# Nanobody mutations against a bacterial MSMEG_0570 family protein

The target, a bacterial MSMEG_0570 family protein: MPETHMEIRWPDQSTESCYSPSTVIGEYLQAGKDYPLAEFVERCDQALNEASERVRKKYGYACSAASDQNEHIKRQAAKQPAGQVNVLRIHS

The starting nanobody, numbered sequentially along its chain: QVQLQESGGGLVQAGGSLRLSCAASGFSVRTRIMGWYRQAPGKEREFVAAILTSGYTLYADSVKGRFTISRDNAKNTVYLQMNSLKPEDTAVYYCAAHQLRRPDSEEYWGQGTQVTVSS

Modelled complex:
């Protein structure tokens, strides 16, 4: 299963790598772009839900890694100041 | 035709509460990022709160713990409950809707409602 990693910088300038179990996250977010915090979280939510649905359709089970990553992003976003999230890199 | 209409603004004493409403037409609030923004005279418009399609909420640091955004899908309306109001909360409050598209989002704005907090 092709997995994807996305490197981001939060508004507080901290960085992390986000995991997706499929390449669909690249259809929602682009490397080299900045997104308002709320828009970033929404794009991640839609992408990870779609990634989880692709896993369910293909293999018949829910993808806990996608839902865990989605909840992590939401928890981190709640701690951030207002501002932009920078998508630094997306790679599979 | 997409329209957003804010209501519920007014004059309130510091420490008081106010609830703003944003009635939407032409789209479902369930399918958009809905947000509240405010602009004081001579200042830039600033983010206040947002509710995502999932129901997840985000707030500016200056309003956390005092303001609550909520959504009533049946009434197609978004609310901003403002508690413990301060004079610095005085502004025109705008409701906004953002639909995510690739590469750019579409956004729609209301006309605004005045909130004035007296000391």
């Amino acid at each position: 299963m092709p997995e994807t990693h996305m490197e981001i910088r939060w508004p507080d300038q901290s960085t992390e790598s986000c995991y997706s179990p499929s390449t669909v996250i690249g259809e929602y977010l682009q490397a080299g772009k900045d997104y308002p915090l709320a828009e970033f979280v929404e794009r991640c939510d839609q992408a990870l839900n779609e990634a989880s649905e692709r896993v369910r359709k293909k293999y018949g089970y829910a993808c806990s890694a996608a839902s865990d990553q989605n909840e992590h992003i939401k928890r981190q976003a709640a701690k951030q100041p207002a501002g932009q999230v920078n998508v630094l890199r997306i790679h599979s | 035709q997409v329209q957003l209409q804010e209501s519920g603004g007014g004059l309130v004493q510091a420490g008081g509460s106010l609830r703003l409403s944003c009635a939407a037409s032409g789209f479902s609030v369930r399918t958009r990022i809905m947000g509240w923004y405010r602009q004081a005279p001579g200042k830039e418009r600033e983010f206040v709160a947002a509710i995502l399609t999932s129901g997840y909420t985000l707030y500016a640091d200056s309003v956390k713990g005092r303001f609550t955004i909520s959504r009533d899908n049946a009434k197609n309306t978004v609310y901003l409950q403002m508690n413990s109001l301060k004079p610095e909360d005085t502004a025109v409050y705008y409701c906004a809707a953002h639909q995510l598209r690739r590469p750019d989002s579409e956004e729609y704005w209301g006309q605004g409602t005045q909130v004035t907090v007296s000391s």

Every structure here is modeled, and every verdict on binding is a prediction drawn from the modeled interface rather than a measurement.

## 1. Leucine 100 to isoleucine

Changing leucine 100 to isoleucine in the nanobody's CDR3 loop gives a predicted gain, and the mutation is carried forward. Both side chains rest against the target's Glu39, Glu42 and Arg43, whose carbon stems offer a nonpolar surface beneath their charged tips. The partners are unchanged and do not explain the gain, though isoleucine branches closer to the backbone and may fit this helix better.

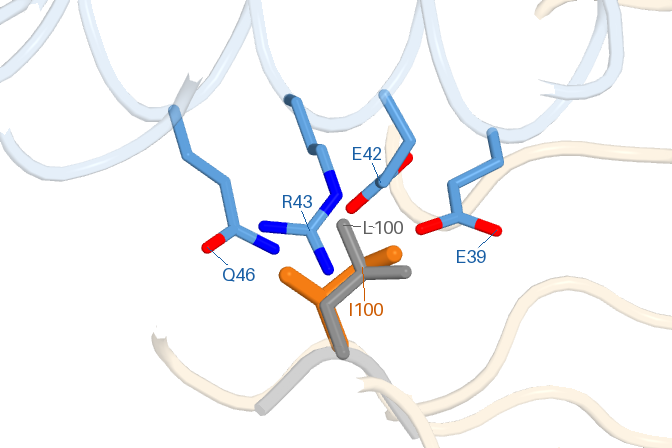
Leucine 100 (gray) to isoleucine (orange), with the target's Glu39, Glu42, Arg43 and Gln46 in blue. These views use one predicted model apiece and draw its polar contacts as dashes; a bond that most other predictions lack is treated as absent in the text.

## 2. Tyrosine 56 to glutamate

With tyrosine 56 changed to glutamate in CDR2, the mutant underperforms heavily in silico and is set aside. Tyrosine lies against the target's Lys74 and hydrogen-bonds to its backbone, while glutamate keeps the contact without the bond. An acid beside a lysine looks attractive, yet no salt bridge appears. The ring probably gives Lys74 a broad surface that glutamate cannot replace.

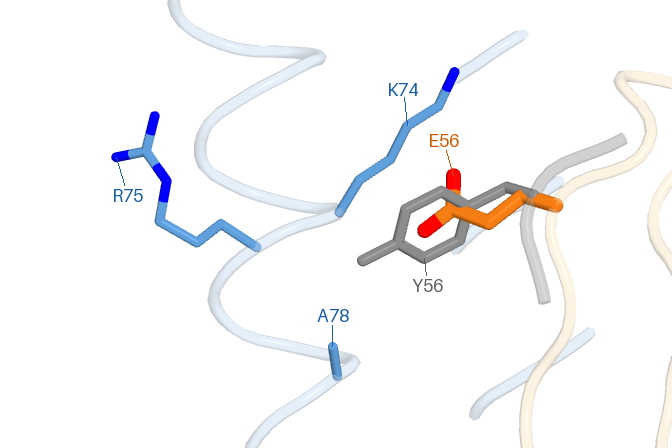
Tyrosine 56 to glutamate, beside the target's Lys74, Arg75 and Ala78.

## 3. Histidine 98 to lysine and proline 103 to arginine

This mutant pairs histidine 98 to lysine with proline 103 to arginine, both in CDR3. It outperforms the best design so far in silico, and both mutations are kept. His98 has no steady partner, whereas Lys98 lies along the target's Glu39 and forms a salt bridge with it. Pro103 makes a backbone hydrogen bond to the target's Arg43, while Arg103 only grazes the target's Gly26, Glu27 and Gln30 in this model.

The backbones of binder residues Arg102 and Asp104 now bond to Arg43 instead. Arg102 also comes near the like charge of the target's Arg54, and the binder's Ser105 loses its bond to Glu39. The salt bridge is a plausible contributor, but neither mutation can be credited alone.

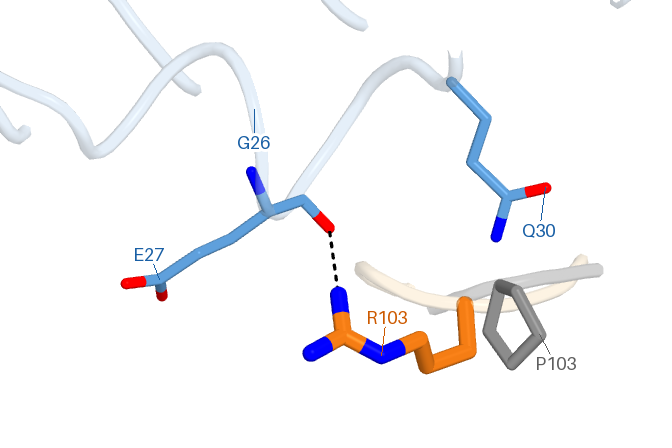
Proline 103 to arginine, near the target's Gly26, Glu27 and Gln30.

## 4. Leucine 52 to lysine

Mutating leucine 52 to lysine in CDR2 brings a large predicted loss, so leucine stays. Leu52 covers the target's Ala38 and Val41, a small hydrophobic patch on a helix. The mutant cannot be placed reliably on the target, leaving its contacts unknown. The cost of burying a charge against that patch is a likely cause.

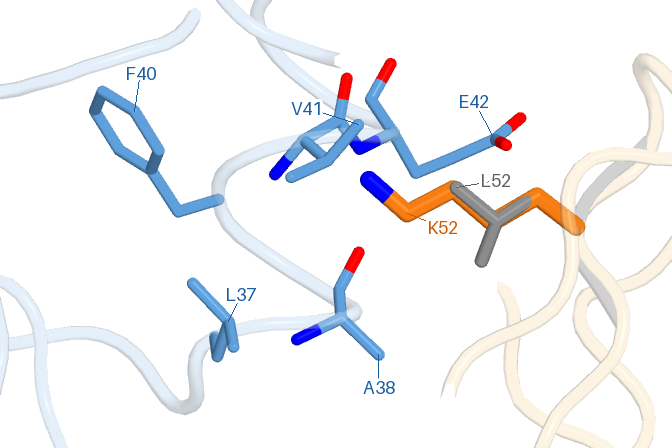
Leucine 52 to lysine, overlaid on the earlier design's pose, with the target's Leu37, Ala38, Val41 and Glu42.

## 5. Threonine 53 to leucine

Threonine 53 to leucine, in CDR2, leaves the prediction essentially unchanged and is not adopted. Threonine touches the target's Glu42 and hydrogen-bonds to it through both backbone and side chain. Leucine keeps all but the side-chain bond, which suggests the hydroxyl is dispensable. Elsewhere, the binder's Ile33 and Tyr56 pick up the target's Glu39 and Val41, respectively, while its Ile100 loses the target's Glu42 and Gln46.

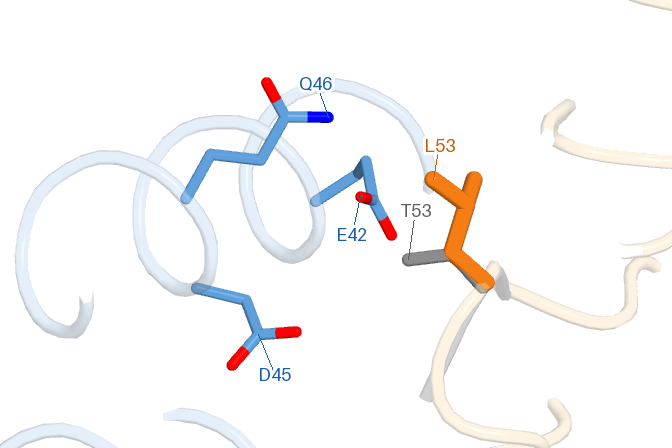
Threonine 53 to leucine, with the target's Glu42, Asp45 and Gln46.

## 6. Alanine 50 to leucine

The CDR2 mutation alanine 50 to leucine underperforms by a wide margin in silico and is dropped. Alanine only brushes the target's Ala38, and leucine makes fuller contact. However, the binder's Leu52 leaves the target's Ala38 and Val41 for Asp45, and its Thr53 loses the backbone bond to the target's Glu42. The larger residue seems to crowd its neighbors out of better positions.

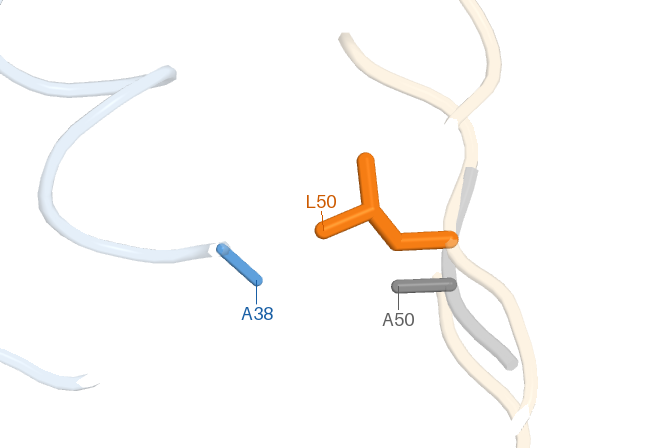
Alanine 50 to leucine, next to the target's Ala38.

## 7. Threonine 53 to histidine

Changing threonine 53 to histidine produces a predicted loss, and threonine remains. Histidine preserves the backbone and side-chain hydrogen bonds to the target's Glu42 but no longer nestles against that residue. Since leucine keeps the close contact and costs nothing, fit may matter more here than a polar side chain.

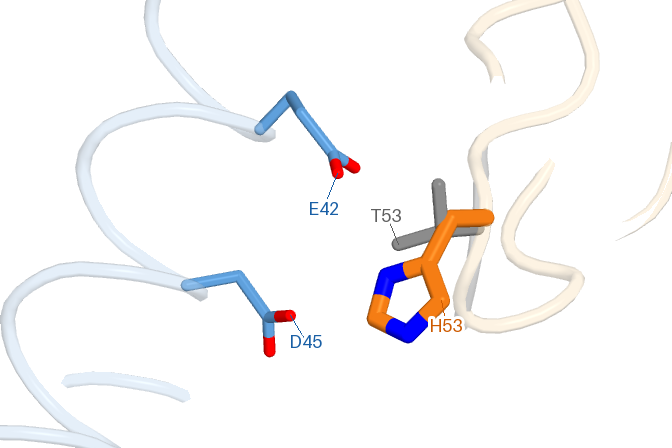
Threonine 53 to histidine, beside the target's Glu42 and Asp45.

## 8. Leucine 58 to tyrosine

Leucine 58 to tyrosine, in CDR2, comes out level with the best design so far in silico and is not kept. Leucine sits on the target's Ala38 and Ala77. Tyrosine reaches Val41, Ala77 and Ala78 on the target and hydrogen-bonds to the backbone of its Lys74. The binder's Tyr56 gives up its own bond to that backbone and turns to the target's Glu71, so the result looks like an exchange of comparable contacts.

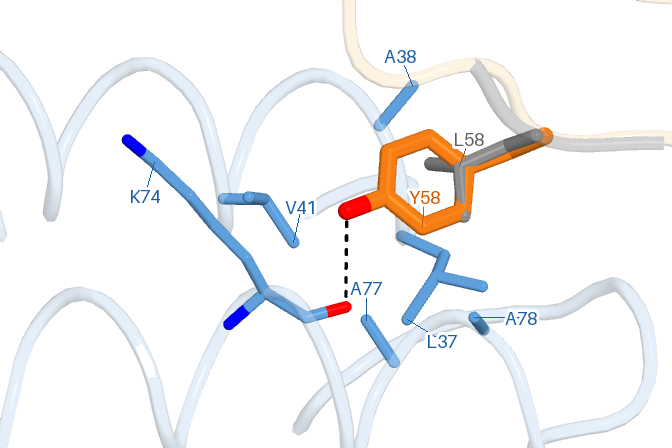
Leucine 58 to tyrosine, among the target's Ala38, Val41, Lys74, Ala77 and Ala78.

## 9. Isoleucine 100 to asparagine

Mutating isoleucine 100 to asparagine causes a large predicted loss, so isoleucine is retained. In the best design so far, Ile100 spans the target's Glu39, Glu42, Arg43 and Gln46, while asparagine reaches only Glu39 and Arg43. A polar amide probably pays to shed water here while covering less surface. A new bond from the binder's Arg102 to the target's Tyr28 does not make up the difference.

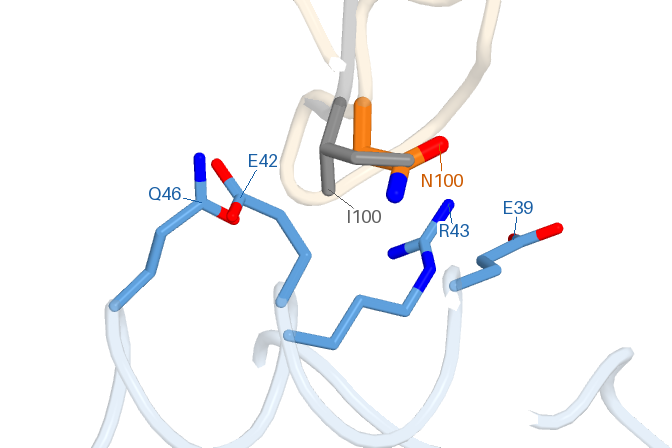
Isoleucine 100 to asparagine, with the target's Glu39, Glu42, Arg43 and Gln46.

## 10. Threonine 53 to tryptophan

With threonine 53 changed to tryptophan, the mutant underperforms in silico and is discarded. The nanobody shifts on the target: residue 53 leaves the target's Glu42, bonds through its backbone to Asp45 and leans on Asn49 and Glu50. The binder's Leu52 loses the target's Ala38 and Val41, and its Tyr56 loses the bond to the target's Lys74. The indole appears too large for the original arrangement.

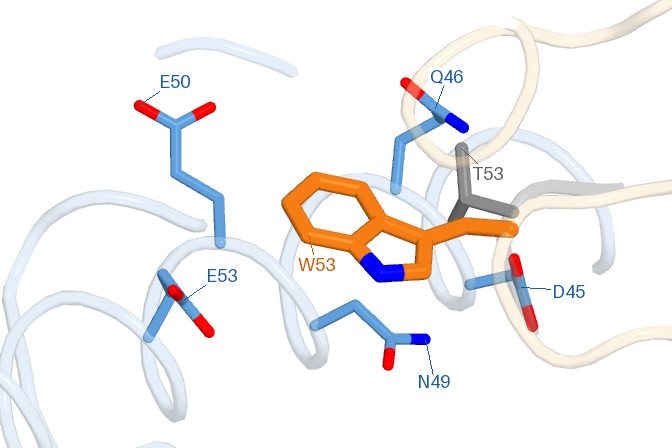
Threonine 53 to tryptophan, with the old binder overlaid on the new pose near the target's Asp45, Gln46, Asn49 and Glu50.

## 11. Tyrosine 56 to phenylalanine

Tyrosine 56 to phenylalanine yields a predicted gain and joins the best design so far. The ring still lies against the target's Lys74, but the hydrogen bond to its backbone goes with the hydroxyl. The binder's Ile100 also loses touch with the target's Glu42, so the contacts alone do not explain the gain. Read alongside the glutamate mutant, the result suggests that the ring is what counts, and that the hydroxyl's bond may not repay the cost of leaving water.

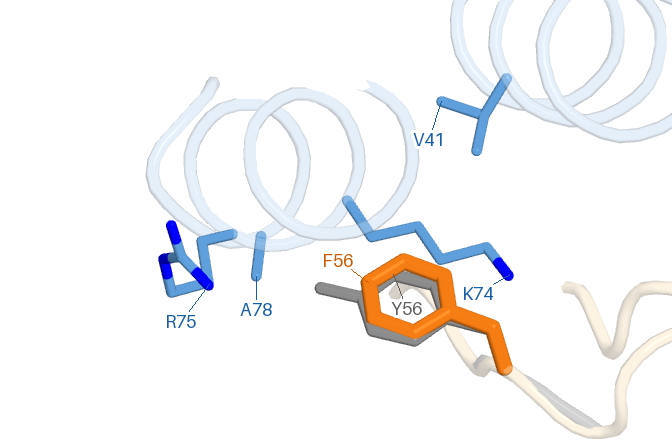
Tyrosine 56 to phenylalanine, with the target's Val41, Lys74, Arg75 and Ala78.

## 12. Leucine 52 to glycine and serine 54 to leucine

Together, leucine 52 to glycine and serine 54 to leucine give a predicted loss, and neither CDR2 mutation is kept. Glycine uncovers the target's Ala38 and Val41 and hardly reaches Glu42. Leu54 trades serine's hydrogen bond to the target's Lys74 for contact with its Asp45 and Asn49. The binder's Arg103 also loses backbone bonds that it makes to the target's Glu27 and Arg43 in the best design so far. Exposing the hydrophobic patch could explain the loss, but the two mutations' effects cannot be separated.

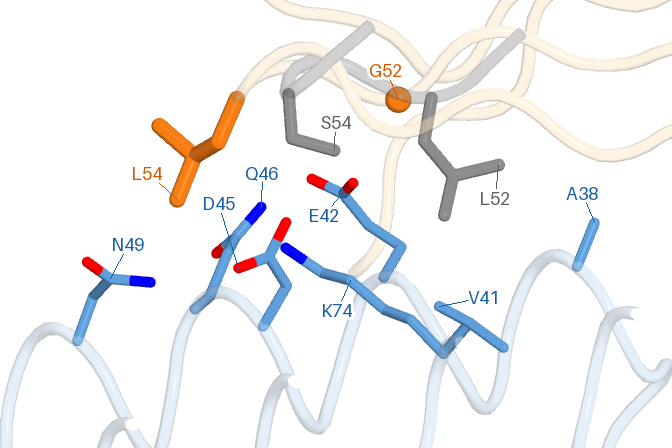
Leucine 52 to glycine and serine 54 to leucine, with the target's Ala38, Val41, Glu42, Asp45, Asn49 and Lys74.

## 13. Glutamine 99 to leucine

Changing glutamine 99 to leucine in CDR3 makes no clear predicted difference, and glutamine stays. Neither residue holds a steady contact with the target, so the added hydrophobic surface presumably has nothing to cover. Nearby, the binder's Ile100 regains the target's Glu42, while its Arg103 loses a backbone bond to the target's Arg43.

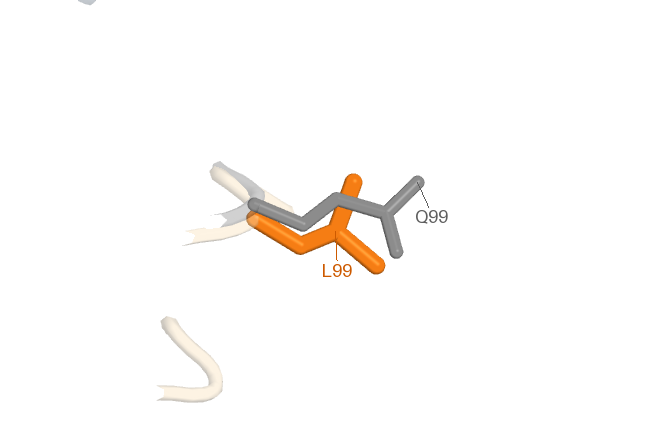
Glutamine 99 to leucine, with no target residue close enough to draw.

## 14. Glutamate 106 to tyrosine

Glutamate 106 to tyrosine, also in CDR3, is neutral in silico and is not carried forward. Neither side chain engages the target consistently, which may be why swapping a charge for a ring matters so little. The binder's Arg102 gains a hydrogen bond to the target's Tyr28 without evident benefit.

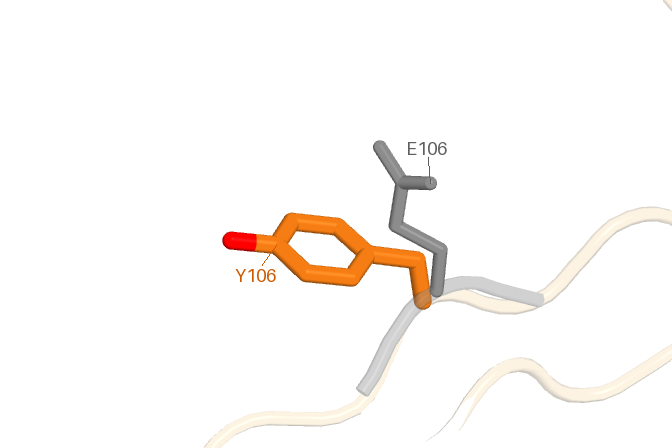
Glutamate 106 to tyrosine, with no target residue near enough to show.

## 15. Leucine 52 to phenylalanine and arginine 103 to glutamine

Combining leucine 52 to phenylalanine with arginine 103 to glutamine brings a large predicted loss, and both are dropped. Phe52 keeps the target's Ala38 and Val41 and adds Glu42, but the binder's neighboring Thr53 loses its backbone bond and close contact with Glu42.

In the best design so far, Arg103 bonds to the target backbone at Gly26 and Glu27, rests on Gln30 and bonds through its own backbone to Arg43. Glutamine hydrogen-bonds to Gly26, Glu27 and Gln30 but lacks the Arg43 bond and the positive charge. Crowding at 52, the change at 103 or both could be responsible.

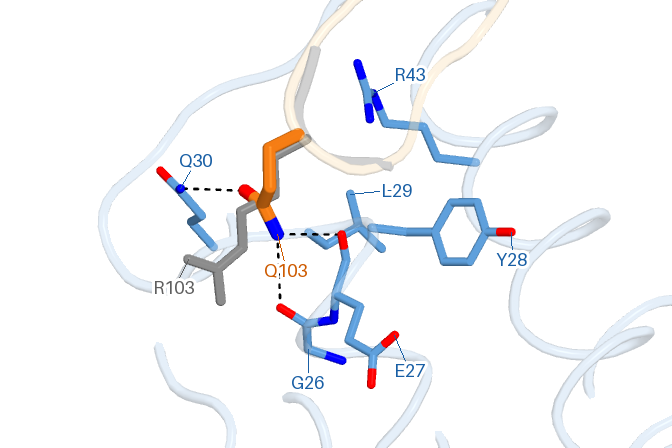
Arginine 103 to glutamine, with the target's Gly26, Glu27, Gln30 and Arg43.

## 16. Aspartate 104 to arginine

The CDR3 mutation aspartate 104 to arginine roughly matches the best design so far in silico, so aspartate is retained. Both residues bond to the target's Arg43 through their backbone, although the binder's Arg103 loses its own bond to that residue. A contact made by the main chain plausibly explains why even a charge reversal is tolerated.

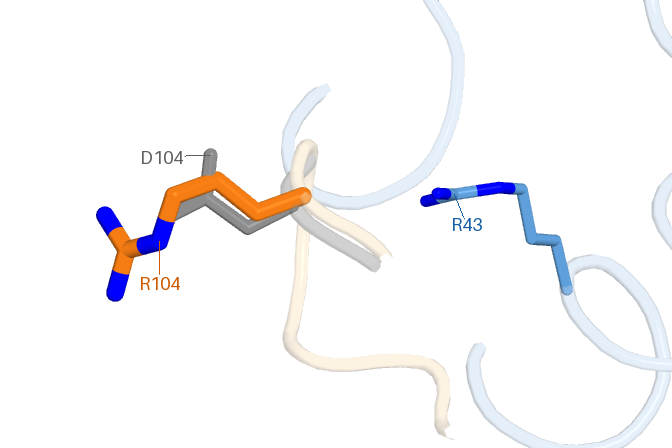
Aspartate 104 to arginine, beside the target's Arg43.

## 17. Isoleucine 100 to valine

Isoleucine 100 to valine gives neither a predicted gain nor a loss, and isoleucine stays. At this stage Ile100 touches the target's Glu39, Arg43 and Gln46, whereas valine touches Glu42 and Arg43. The backbone bond to Arg43 made by the binder's Arg103 gives way to one from its Arg101. Valine shares isoleucine's nonpolar, beta-branched shape, which may be what sets both apart from leucine and asparagine.

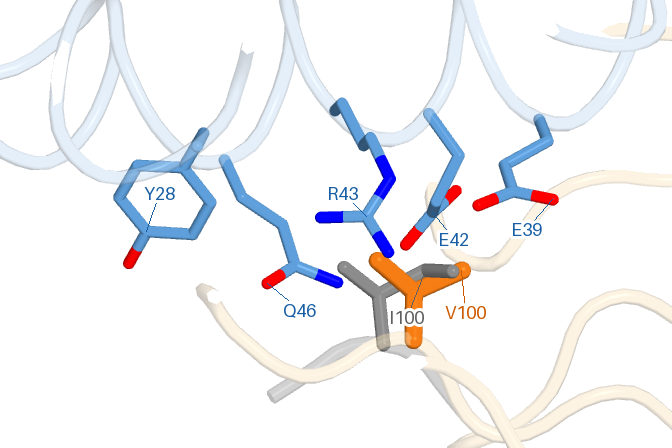
Isoleucine 100 to valine, with the target's Tyr28, Glu39, Glu42, Arg43 and Gln46.

## 18. Leucine 58 to tyrosine alongside Phe56

Leucine 58 to tyrosine, now made in a binder carrying Phe56, underperforms in silico and is not kept. Leucine covers the target's Leu37, Ala38 and Ala77, and tyrosine again takes up Val41, Ala77, Ala78 and the Lys74 backbone. This time the binder's Lys64 loses its bond to Ala78, its Lys98 no longer lies along the target's Glu39, and its Arg103 loses the backbone bond to the target's Glu27. These wider losses may explain why a mutation that is neutral in one background is costly in another.

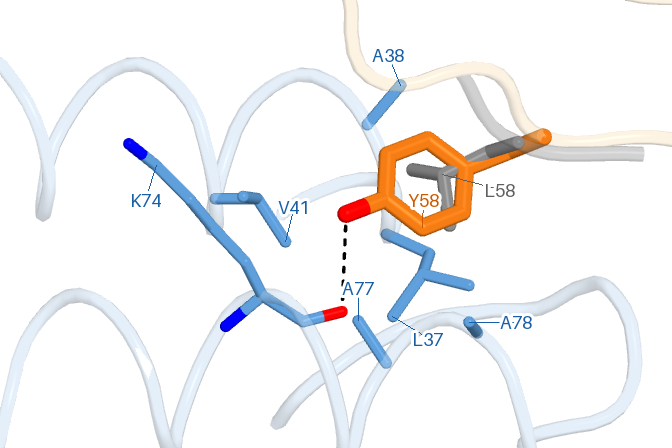
Leucine 58 to tyrosine, with the target's Leu37, Ala38, Val41, Lys74, Ala77 and Ala78.

## The best design and what the target favors

The best design overall: QVQLQESGGGLVQAGGSLRLSCAASGFSVRTRIMGWYRQAPGKEREFVAAILTSGFTLYADSVKGRFTISRDNAKNTVYLQMNSLKPEDTAVYYCAAKQIRRRDSEEYWGQGTQVTVSS

It carries tyrosine 56 to phenylalanine, histidine 98 to lysine, leucine 100 to isoleucine and proline 103 to arginine. It far outperforms the starting nanobody in silico, and its interface is modeled with confidence.

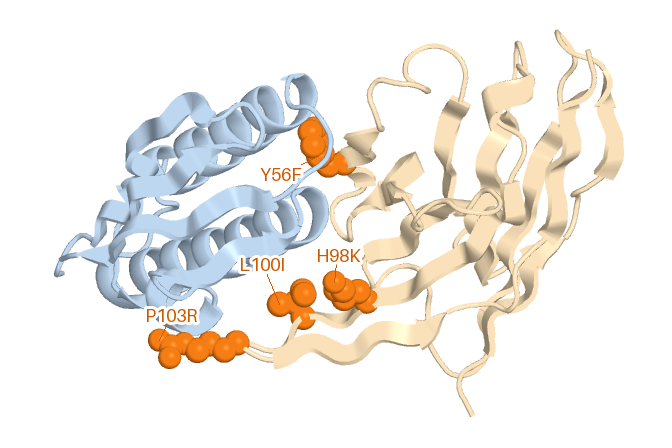
The final complex, with the target in pale blue, the binder in pale orange and the side chains that differ from the start as orange spheres.

The predictions favor closely fitted nonpolar side chains against the target's helices. In the binder's CDR2, that means leucine at 52 over the target's Ala38 and Val41, phenylalanine at 56 against its Lys74, and leucine at 58 over its Leu37, Ala38 and Ala77. Binder position 50 does better small, and 53 accepts threonine or leucine, each touching the target's Glu42 and bonding to it through the backbone. The binder's Ile33, Phe47 and Lys64 also contact the target, but their preferences are untested.

In CDR3, the predictions favor isoleucine or valine at 100, and Lys98 with Arg103 as a pair. In the final model the binder's Lys98 forms a salt bridge with the target's Glu39, its Arg102 does so with the target's Glu27 and Glu50, and the loop's backbone holds the target's Arg43. The substitutions tried at binder positions 99, 104 and 106 make little difference.

The predictions disfavor lysine at 52, glutamate at 56 and asparagine at 100, each of which puts a charged or polar group where a nonpolar one does better. They also disfavor extra bulk at 50, aromatic rings at 53 and, alongside Phe56, tyrosine at 58. On this target, a new contact seems worth little if making it displaces the contacts around it.